A nanobody against a GIY-YIG nuclease family protein

An exposed phenylalanine marks this site on the target, a GIY-YIG nuclease family protein from unclassified Betaproteobacteria. It sits on a helix, beside a methionine and one turn from an arginine. All structures and outcomes described here come from computation, and none has been measured in the laboratory.

Target sequence: MLRGIVTARSLMSITSASIPFTESLIANAPQAPGVFALWAGGGIVYYGRAMTIRIALDEQLRARMLSGERVSGCSWEVAADPEQRQRELMFGYLAAHQRMPLWNDPQRLPTC

Starting nanobody: EVQLVESGGGLVQAGGSLRLSCVASGITISSYDLAWYRQPPGNERDWVATIPPDGTLYADSVKGRFTVSRDNAKNTLYLQMNSLEPEDTATYYCWDFDTRIWGQGTLVTVSS

The predicted pose of the binder on its target:
């Protein structure tokens, strides 16, 4: 299901394609607000939001190197309202998969 | 302080109906994305339904049987559960996406 979803903007689409999650490739990420996805096991495991996408991806790469959790890919989308766009993506994932992405699971989220 | 208080749970025979309530304080429910989750005995919480401003999403397992609605005057979210099955036995929680606050839950037991 997840791997078979195709959009009109497949290479630039946050939901349908990823690039390898490496320091050299994420260096090309925008210095702009938006959202990003982390991929593992052939599917999206996390939607995040950022005031600066590149900085957030650098932080995620470092965090995963420390934790040992394997992330195989990432994707992103520039968005003027990252919070609202992240929510739209999470709702879309929820509708398609009947659950939140693994790392967006409410049982793992702290209370505000 | 944001608080969510669920009520309306109880023991019901298979095929029966219940209506659950989630009374909110500290937020205005018409402006927030809220969800119902349920935790079957000995299991993790499963998503049931989400009510964003633009419509409601339902898990496939409850679609057609459960309906979410809200009463803005009472600041209350409802879950109408019809055609209940033993597999619906769980503690039902409401959850707010923005504040990440859970309610205390209300137990629904469906007997065969």
């Amino acid at each position: 299901m997840l791997r078979g979803i195709v959009t009109a903007r497949s290479l630039m689409s946050i939901t349908s394609a990823s690039i390898p999650f490496t320091e050299s490739l994420i260096a090309n990420a925008p210095q702009a607000p938006g959202v990003f996805a982390l991929w593992a096991g052939g599917g999206i495991v996390y939607y995040g939001r950022a005031m600066t996408i590149r900085i957030a991806l650098d932080e995620q790469l470092r965090a995963r190197m420390l934790s040992g959790e394997r992330v195989s890919g990432c994707s992103w989308e520039v968005a003027a309202d990252p919070e609202q766009r992240q929510r739209e993506l999470m709702f879309g994932y929820l509708a398609a998969h009947q659950r939140m992405p693994l790392w967006n699971d409410p049982q793992r989220l702290p209370t505000c | 302080e944001v608080q969510l208080v669920e009520s309306g749970g109880g023991l019901v025979q298979a095929g029966g109906s219940l209506r659950l309530s989630c009374v909110a304080s500290g937020i205005t429910i018409s402006s927030y994305d809220l969800a119902w989750y349920r935790q079957p005995p000995g299991n993790e919480r499963d998503w049931v339904a989400t009510i964003p401003p633009d419509g409601t999403l339902y898990a496939d397992s409850v679609k057609g049987r459960f309906t979410v609605s809200r009463d803005n005057a009472k600041n209350t979210l409802y879950l109408q559960m019809n055609s209940l099955e033993p597999e619906d036995t769980a503690t039902y929680y409401c959850w707010d996406f923005d504040t990440r606050i859970w309610g205390q839950g209300t137990l629904v037991t469906v007997s065969s």

Residues are numbered sequentially along each chain, without an antibody scheme. In the starting model, the phenylalanine, target Phe91, is surrounded by binder Asp33 from CDR1, Thr50, Pro52 and Leu57 from CDR2, and Phe97 from CDR3. Target Arg87 forms salt bridges with binder Asp33 and Asp98. Farther along, target Pro106 rests against binder Tyr37, Trp95 and Trp102. This design is the running best until a trial improves on it.

Trial 1 makes two CDR2 changes, Pro52Gly and Tyr58Gln, and the modelled interaction stays about as strong. Glycine only grazes target Phe91, where proline packs against it, and position 58 remains at the fringe of target Gln98. The nanobody shifts: its Asp33 loses target Arg87 and Phe91, its Phe97 leaves Phe91, and its Asp98 gains a salt bridge with target Arg49, which may offset the losses. Neither change is kept.

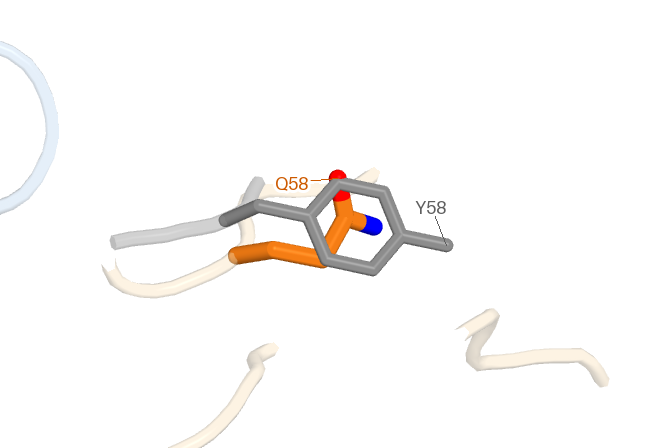
Tyr58Gln has no target residue near enough to draw; close-ups show the old side chain in gray, the new one in orange and any target residues in blue. Each close-up shows one of several predicted models, with close polar atoms joined by dashes; the text counts only contacts that most of the models share.

Trial 2 pairs Phe97Arg with Arg100Ser in CDR3 and is predicted to be very harmful. In the running best, Phe97 lies against target Met90, Phe91 and Met100, while Arg100 leans on target Leu109. The variant cannot be placed reliably, so its contacts are unknown. Putting a charge among nonpolar side chains is a plausible cost, though shortening residue 100 could also contribute.

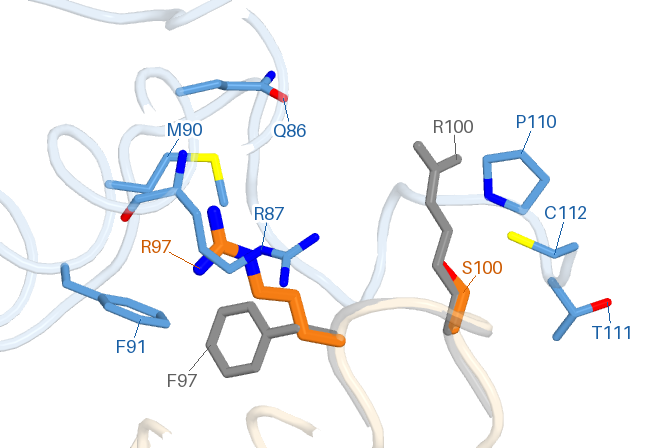
Phe97Arg and Arg100Ser are laid onto the earlier pose, with target Arg87, Met90, Phe91 and Pro110 to Cys112.

In trial 3, Asp33Tyr and Leu57Ile are predicted to be harmless, with no gain that would carry them forward. Tyr33 trades the salt bridge to target Arg87 for packing against that residue and a hydrogen bond to target Gln84, while still touching Phe91. Ile57 keeps leucine's contacts with target Phe91 and Ala95 and adds Leu94. Binder Phe97 loses Phe91, but the added contacts seem to make up for what is lost.

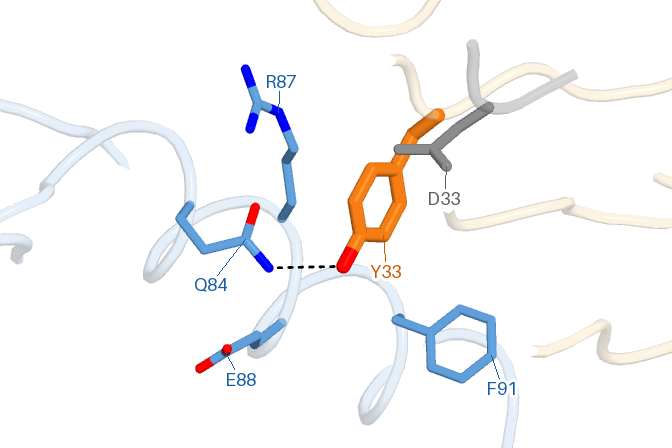
Asp33Tyr is shown with target Gln84, Arg87, Glu88 and Phe91.

Trial 4 combines Asp33Lys with Trp95Phe in CDR3, and the modelled interaction gets much weaker. No dependable binding arrangement emerges. Lysine brings a positive charge to where aspartate pairs with target Arg87, and phenylalanine offers target Pro106 a smaller ring than tryptophan does. Repulsion, poorer packing or both could be responsible.

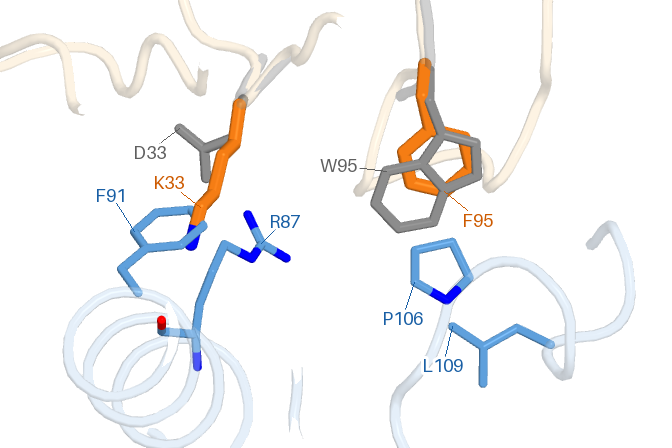
Asp33Lys and Trp95Phe are superimposed on the earlier pose, beside target Arg87, Phe91, Pro106 and Leu109.

Trial 5, Asp33Glu with Leu57Lys, is computed to be strongly unfavorable and leaves the nanobody's placement uncertain. Glutamate preserves the negative charge facing target Arg87, whereas lysine replaces a nonpolar contact on target Phe91 and Ala95 with a charged group. Chemistry makes lysine the likelier cause, but this trial does not separate the two.

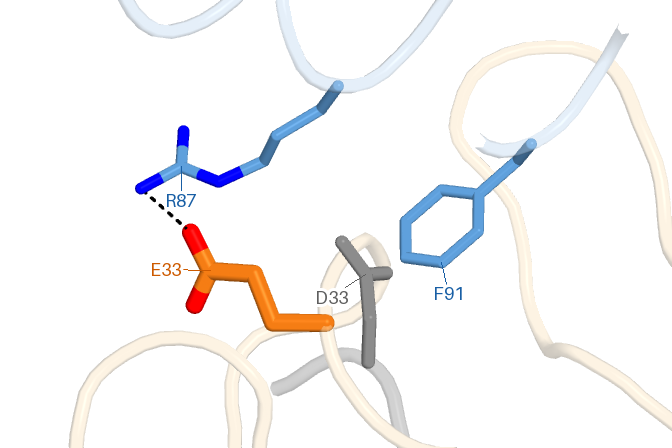
Asp33Glu appears next to target Arg87 and Phe91.

Trial 6 introduces Phe97Leu and Arg100Tyr, which together are predicted to be very harmful. There is no trustworthy model of the new contacts. Leucine is nonpolar but may be too small to cover target Met90, Phe91 and Met100 as the ring does. A rigid tyrosine might also fit less easily beside target Leu109 than a flexible arginine.

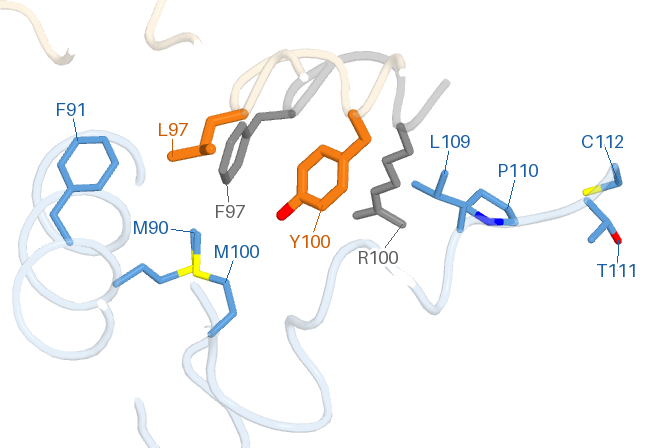
Phe97Leu and Arg100Tyr are drawn with target Met90, Phe91, Met100 and Leu109 to Cys112.

Trial 7 combines Asp33Glu with Pro52Ile, and the modelled interaction gets stronger. Glu33 retains the salt bridge to target Arg87 and the contact with Phe91. Ile52 sits against Phe91 as proline does, while binder Phe97 slips off target Met90. Isoleucine may fit the target's ring better, although the contacts alone do not explain the gain. Both changes enter the running best.

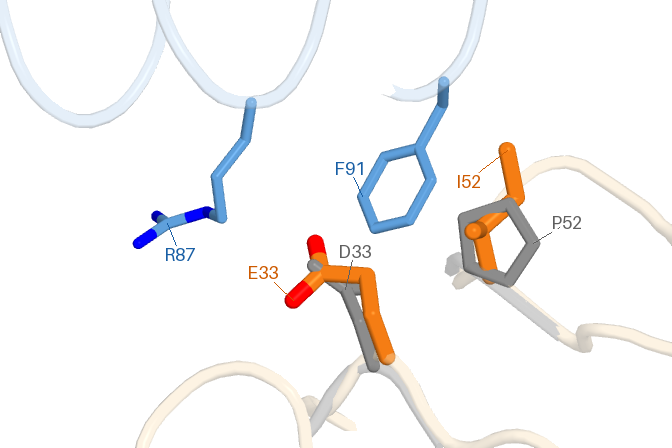
Asp33Glu and Pro52Ile are shown with target Arg87 and Phe91.

In trial 8, Leu57Arg and the CDR3 change Ile101Phe are computed to be highly unfavorable. In the running best, Leu57 now rests on target Leu94 and Ile101 on target Cys112, but the variant has no reliable position on the target. A charge beside Leu94 could be the trouble, as could a bulkier side chain near the target's chain end.

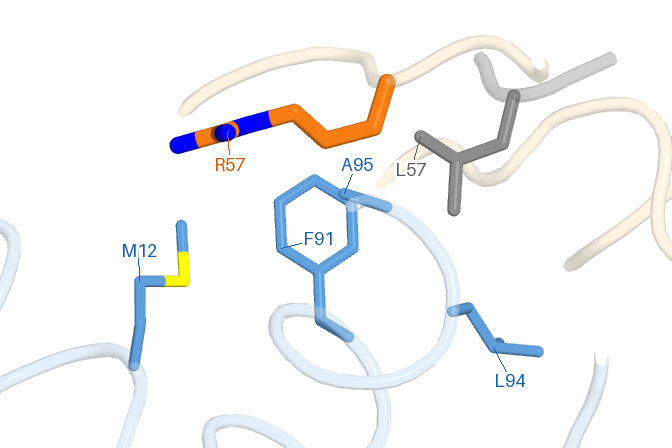
Leu57Arg is seen among target Met12, Phe91, Leu94 and Ala95.

With Leu57Lys and Asp98Glu in trial 9, the modelled interaction gets far weaker, and the complex cannot be modelled with confidence. Binder Asp98 pairs with target Arg87 but also lies near target Glu83, so lengthening it may upset a balance of attraction and repulsion. Lys57 again puts a positive charge by the nonpolar helix face. That feature is shared with trials 5 and 8, which makes it a suspect, though it is never tested alone.

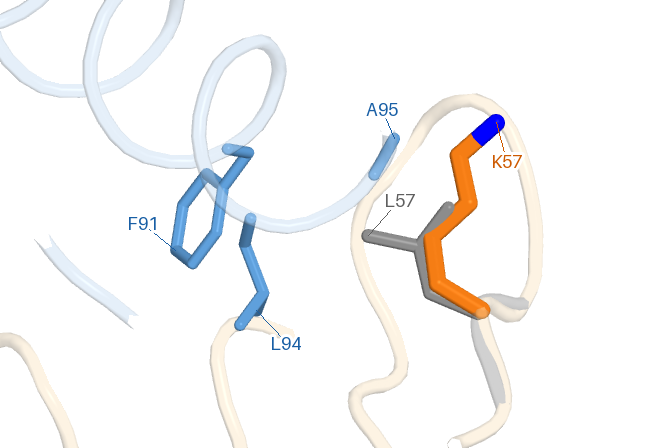
Leu57Lys is laid onto the earlier pose, with target Phe91, Leu94 and Ala95.

Trial 10 brings Ala59Gln in CDR2 together with Arg100Val and is predicted to be very harmful. Position 59 only brushes target Gln98 before and after, and valine keeps arginine's contact with target Leu109. Binder Phe97 even regains target Met90. These contacts do not account for so large a loss.

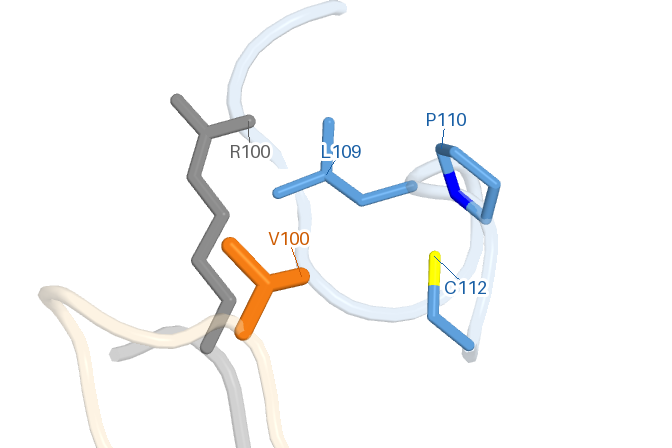
Arg100Val appears with target Leu109, Pro110 and Cys112.

The single change in trial 11, Thr50Val, is computed to be unfavorable. Both side chains touch target Phe91. Elsewhere, binder Phe97 picks up target Met90 and binder Arg45 loses its packing against target Gln107. Valine has nearly the shape of threonine, with a methyl in place of the hydroxyl, so the hydroxyl may have a role that these contacts do not reveal.

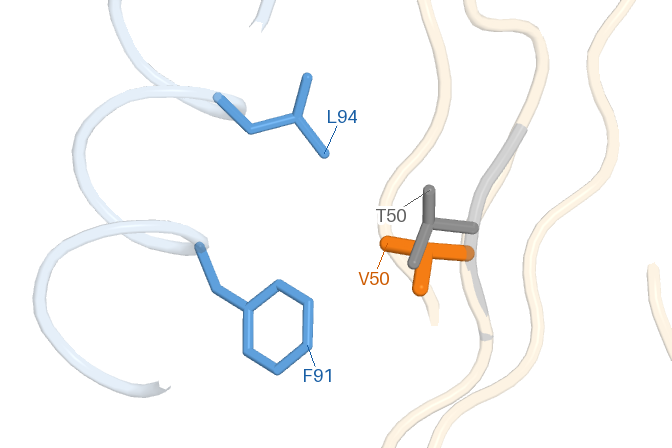
Thr50Val is drawn beside target Phe91 and Leu94.

The single change in trial 12, Phe97Trp, is predicted to be helpful. Phenylalanine reaches target Phe91 and Met100, and tryptophan holds both while extending to Met90 and Pro106. Its larger ring system appears to fill the nonpolar space between the Phe91 helix and the proline. Trp97 joins Glu33 and Ile52 in the running best.

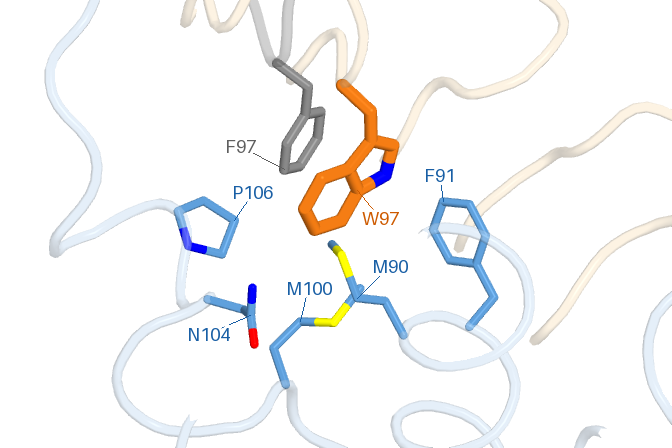
Phe97Trp is shown among target Met90, Phe91, Met100, Asn104 and Pro106.

Trial 13 restores a starting residue with Glu33Asp, and the modelled interaction is essentially unchanged. The shorter acid gives up its packing along target Arg87 but keeps the salt bridge and the Phe91 contact. Either length seems to serve, which hints that Ile52 matters more in trial 7, although the background differs. The running best keeps Glu33.

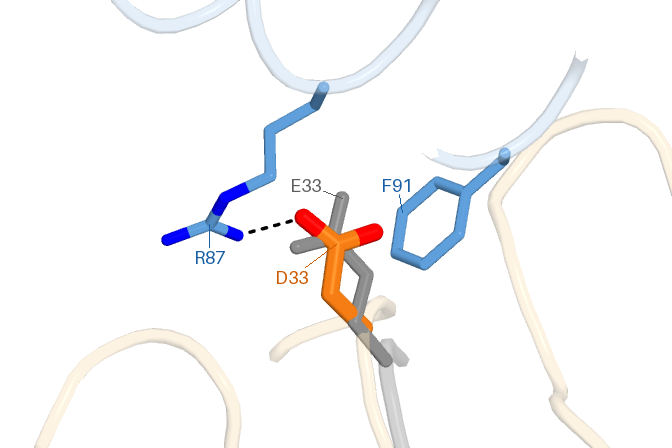
Glu33Asp is seen with target Arg87 and Phe91.

Trial 14 makes Tyr32Asp and Glu33Asp together in CDR1 and is computed to be favorable. Asp33 again pairs with target Arg87 and touches Phe91, while neither residue at position 32 has a lasting contact with the target. Because Glu33Asp alone is neutral, the gain points to Tyr32Asp, at least alongside Asp33. Direct contacts do not explain it; loop shape or longer-range electrostatics might. Both changes are carried forward.

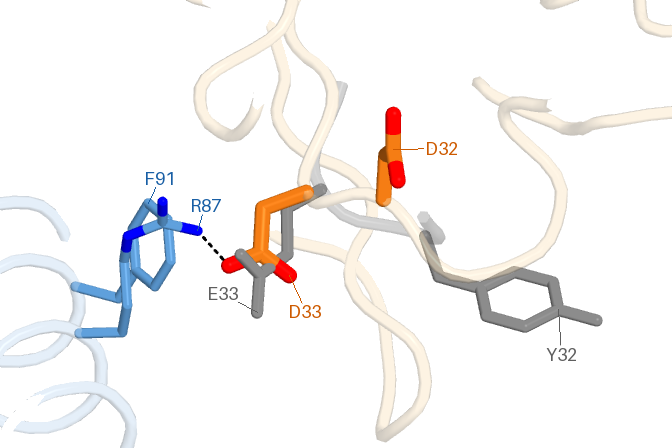
Tyr32Asp and Glu33Asp are drawn with target Arg87 and Phe91.

In trial 15, Trp95Leu with Arg100Ile is predicted to be harmless but no improvement. Leu95 still meets target Pro106. Where Arg100 only skims target Leu109 and Cys112, Ile100 lies along Leu109, Pro110 and Thr111 and makes a backbone hydrogen bond to Thr111. Against this, binder Trp97 loses target Met90 and a backbone hydrogen bond to target Arg87, and binder Asp98 loses its salt bridge. Gains and losses appear to cancel, and the running best stands.

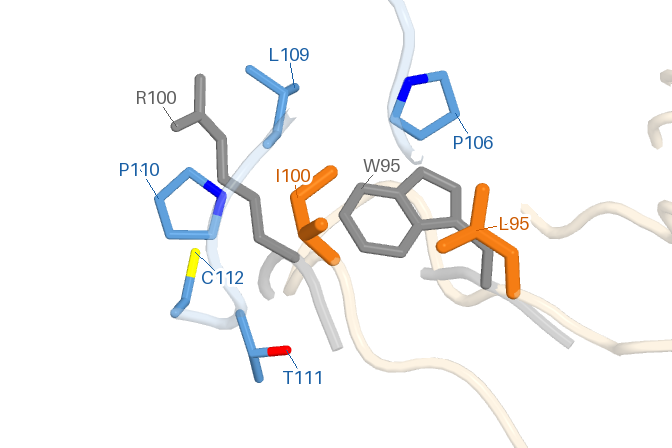
Trp95Leu and Arg100Ile appear with target Pro106 and Leu109 to Cys112.

Trial 16 tests Trp95Met alone, and the modelled interaction gets weaker. Methionine also touches target Pro106, yet binder Trp97 and Asp98 lose the same contacts with target Arg87 and Met90 as in trial 15. This suggests that the bulk of Trp95 holds the neighboring CDR3 residues in place. It also fits the idea that Ile100 compensates in trial 15, though leucine and methionine need not behave alike.

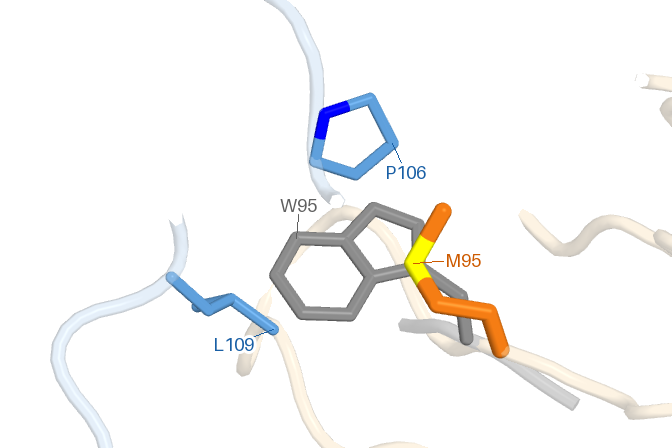
Trp95Met is shown beside target Pro106 and Leu109.

Leu57Ile and Arg100Glu, in trial 17, are computed to be unfavorable. Ile57 settles against target Ala95, where leucine by now makes only glancing contact, and Glu100 finds no steady partner. Binder Tyr93 and Trp102 gain target Thr111, while Trp102 loses target Gln107. Since Ile57 is tolerated in trial 3, glutamate is the likelier cause, but neither change is isolated.

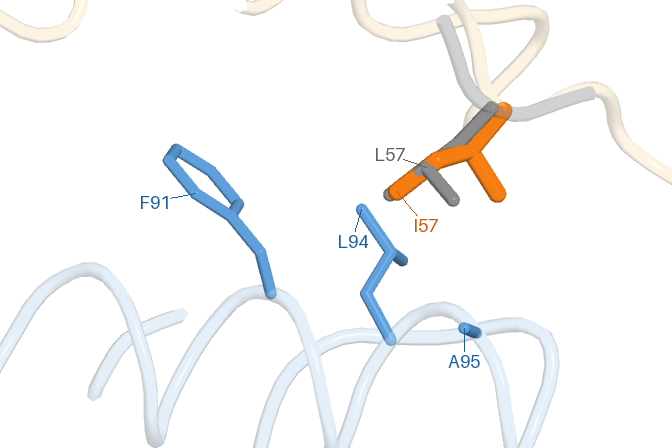
Leu57Ile is drawn with target Phe91, Leu94 and Ala95.

Trial 18 pairs Asp33Thr with Leu57Trp and is predicted to be very harmful. Threonine stays against target Phe91 but cannot form the salt bridge to Arg87, and Trp57, for all its size, only grazes target Ala95. Binder Ile52 comes off Phe91, Trp97 loses its hydrogen bond to Arg87, and Trp102 leaves target Gln107. The missing charge, the added bulk or both may loosen the wider interface.

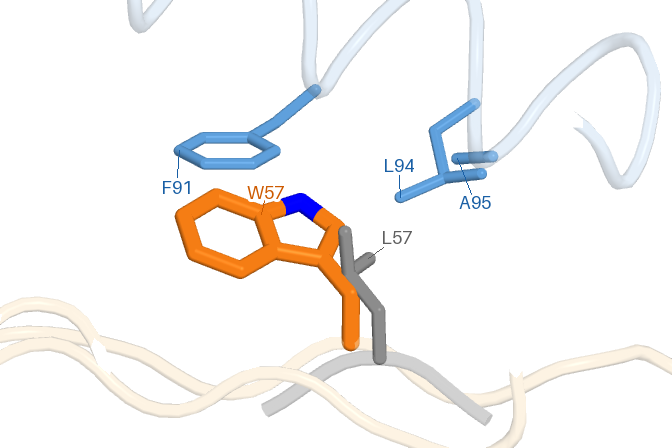
Leu57Trp is seen with target Phe91, Leu94 and Ala95.

The best design overall comes from trial 14, and its predicted interaction is much stronger than that of the start, with a confidently modelled interface. It carries Tyr32Asp, Pro52Ile and Phe97Trp, with position 33 back at aspartate.

Final nanobody: EVQLVESGGGLVQAGGSLRLSCVASGITISSDDLAWYRQPPGNERDWVATIIPDGTLYADSVKGRFTVSRDNAKNTLYLQMNSLEPEDTATYYCWDWDTRIWGQGTLVTVSS

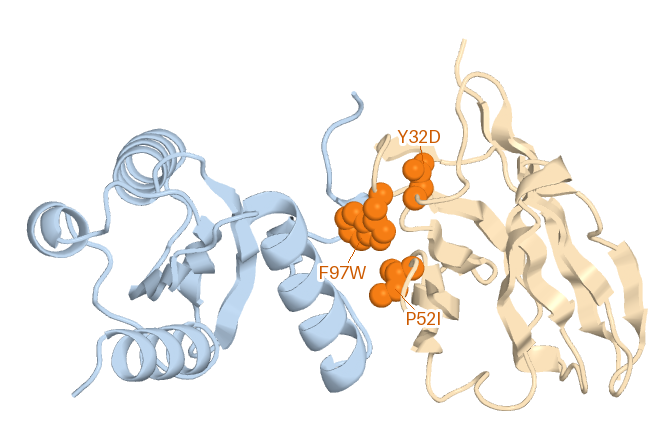
The final complex shows the target in pale blue, the binder in pale orange and the side chains that differ from the start as orange spheres.

Against this target, the predictions favor a binder that covers the nonpolar surface around Phe91 and offers acids to Arg87. Binder position 97 does best with tryptophan, which spans target Met90, Phe91, Met100 and Pro106. Binder Ile52 and Thr50 add to the cover on Phe91. Aspartate or glutamate at 33 and aspartate at 98 pair with Arg87, although tyrosine at 33 is tolerated alongside Ile57. Aspartate is also favored at 32, despite having no steady contact.

Around target Pro106, the favored design keeps the aromatic binder residues Trp95, Tyr37 and Trp102. The framework supplies further contacts that no trial tests directly: Trp47 on target Leu94 and Gln98, Asp60 on Gln98, Arg45 hydrogen-bonded to Gln107, and Glu44 paired with Arg108.

The predictions argue directly against valine at binder position 50 and methionine at 95. With less certainty, because the changes come in pairs, they argue against a positive charge at 33, 57 or 97, threonine at 33, tryptophan at 57 and leucine at 97. No variant that replaces binder Arg100 comes out ahead, and only the one with isoleucine holds level.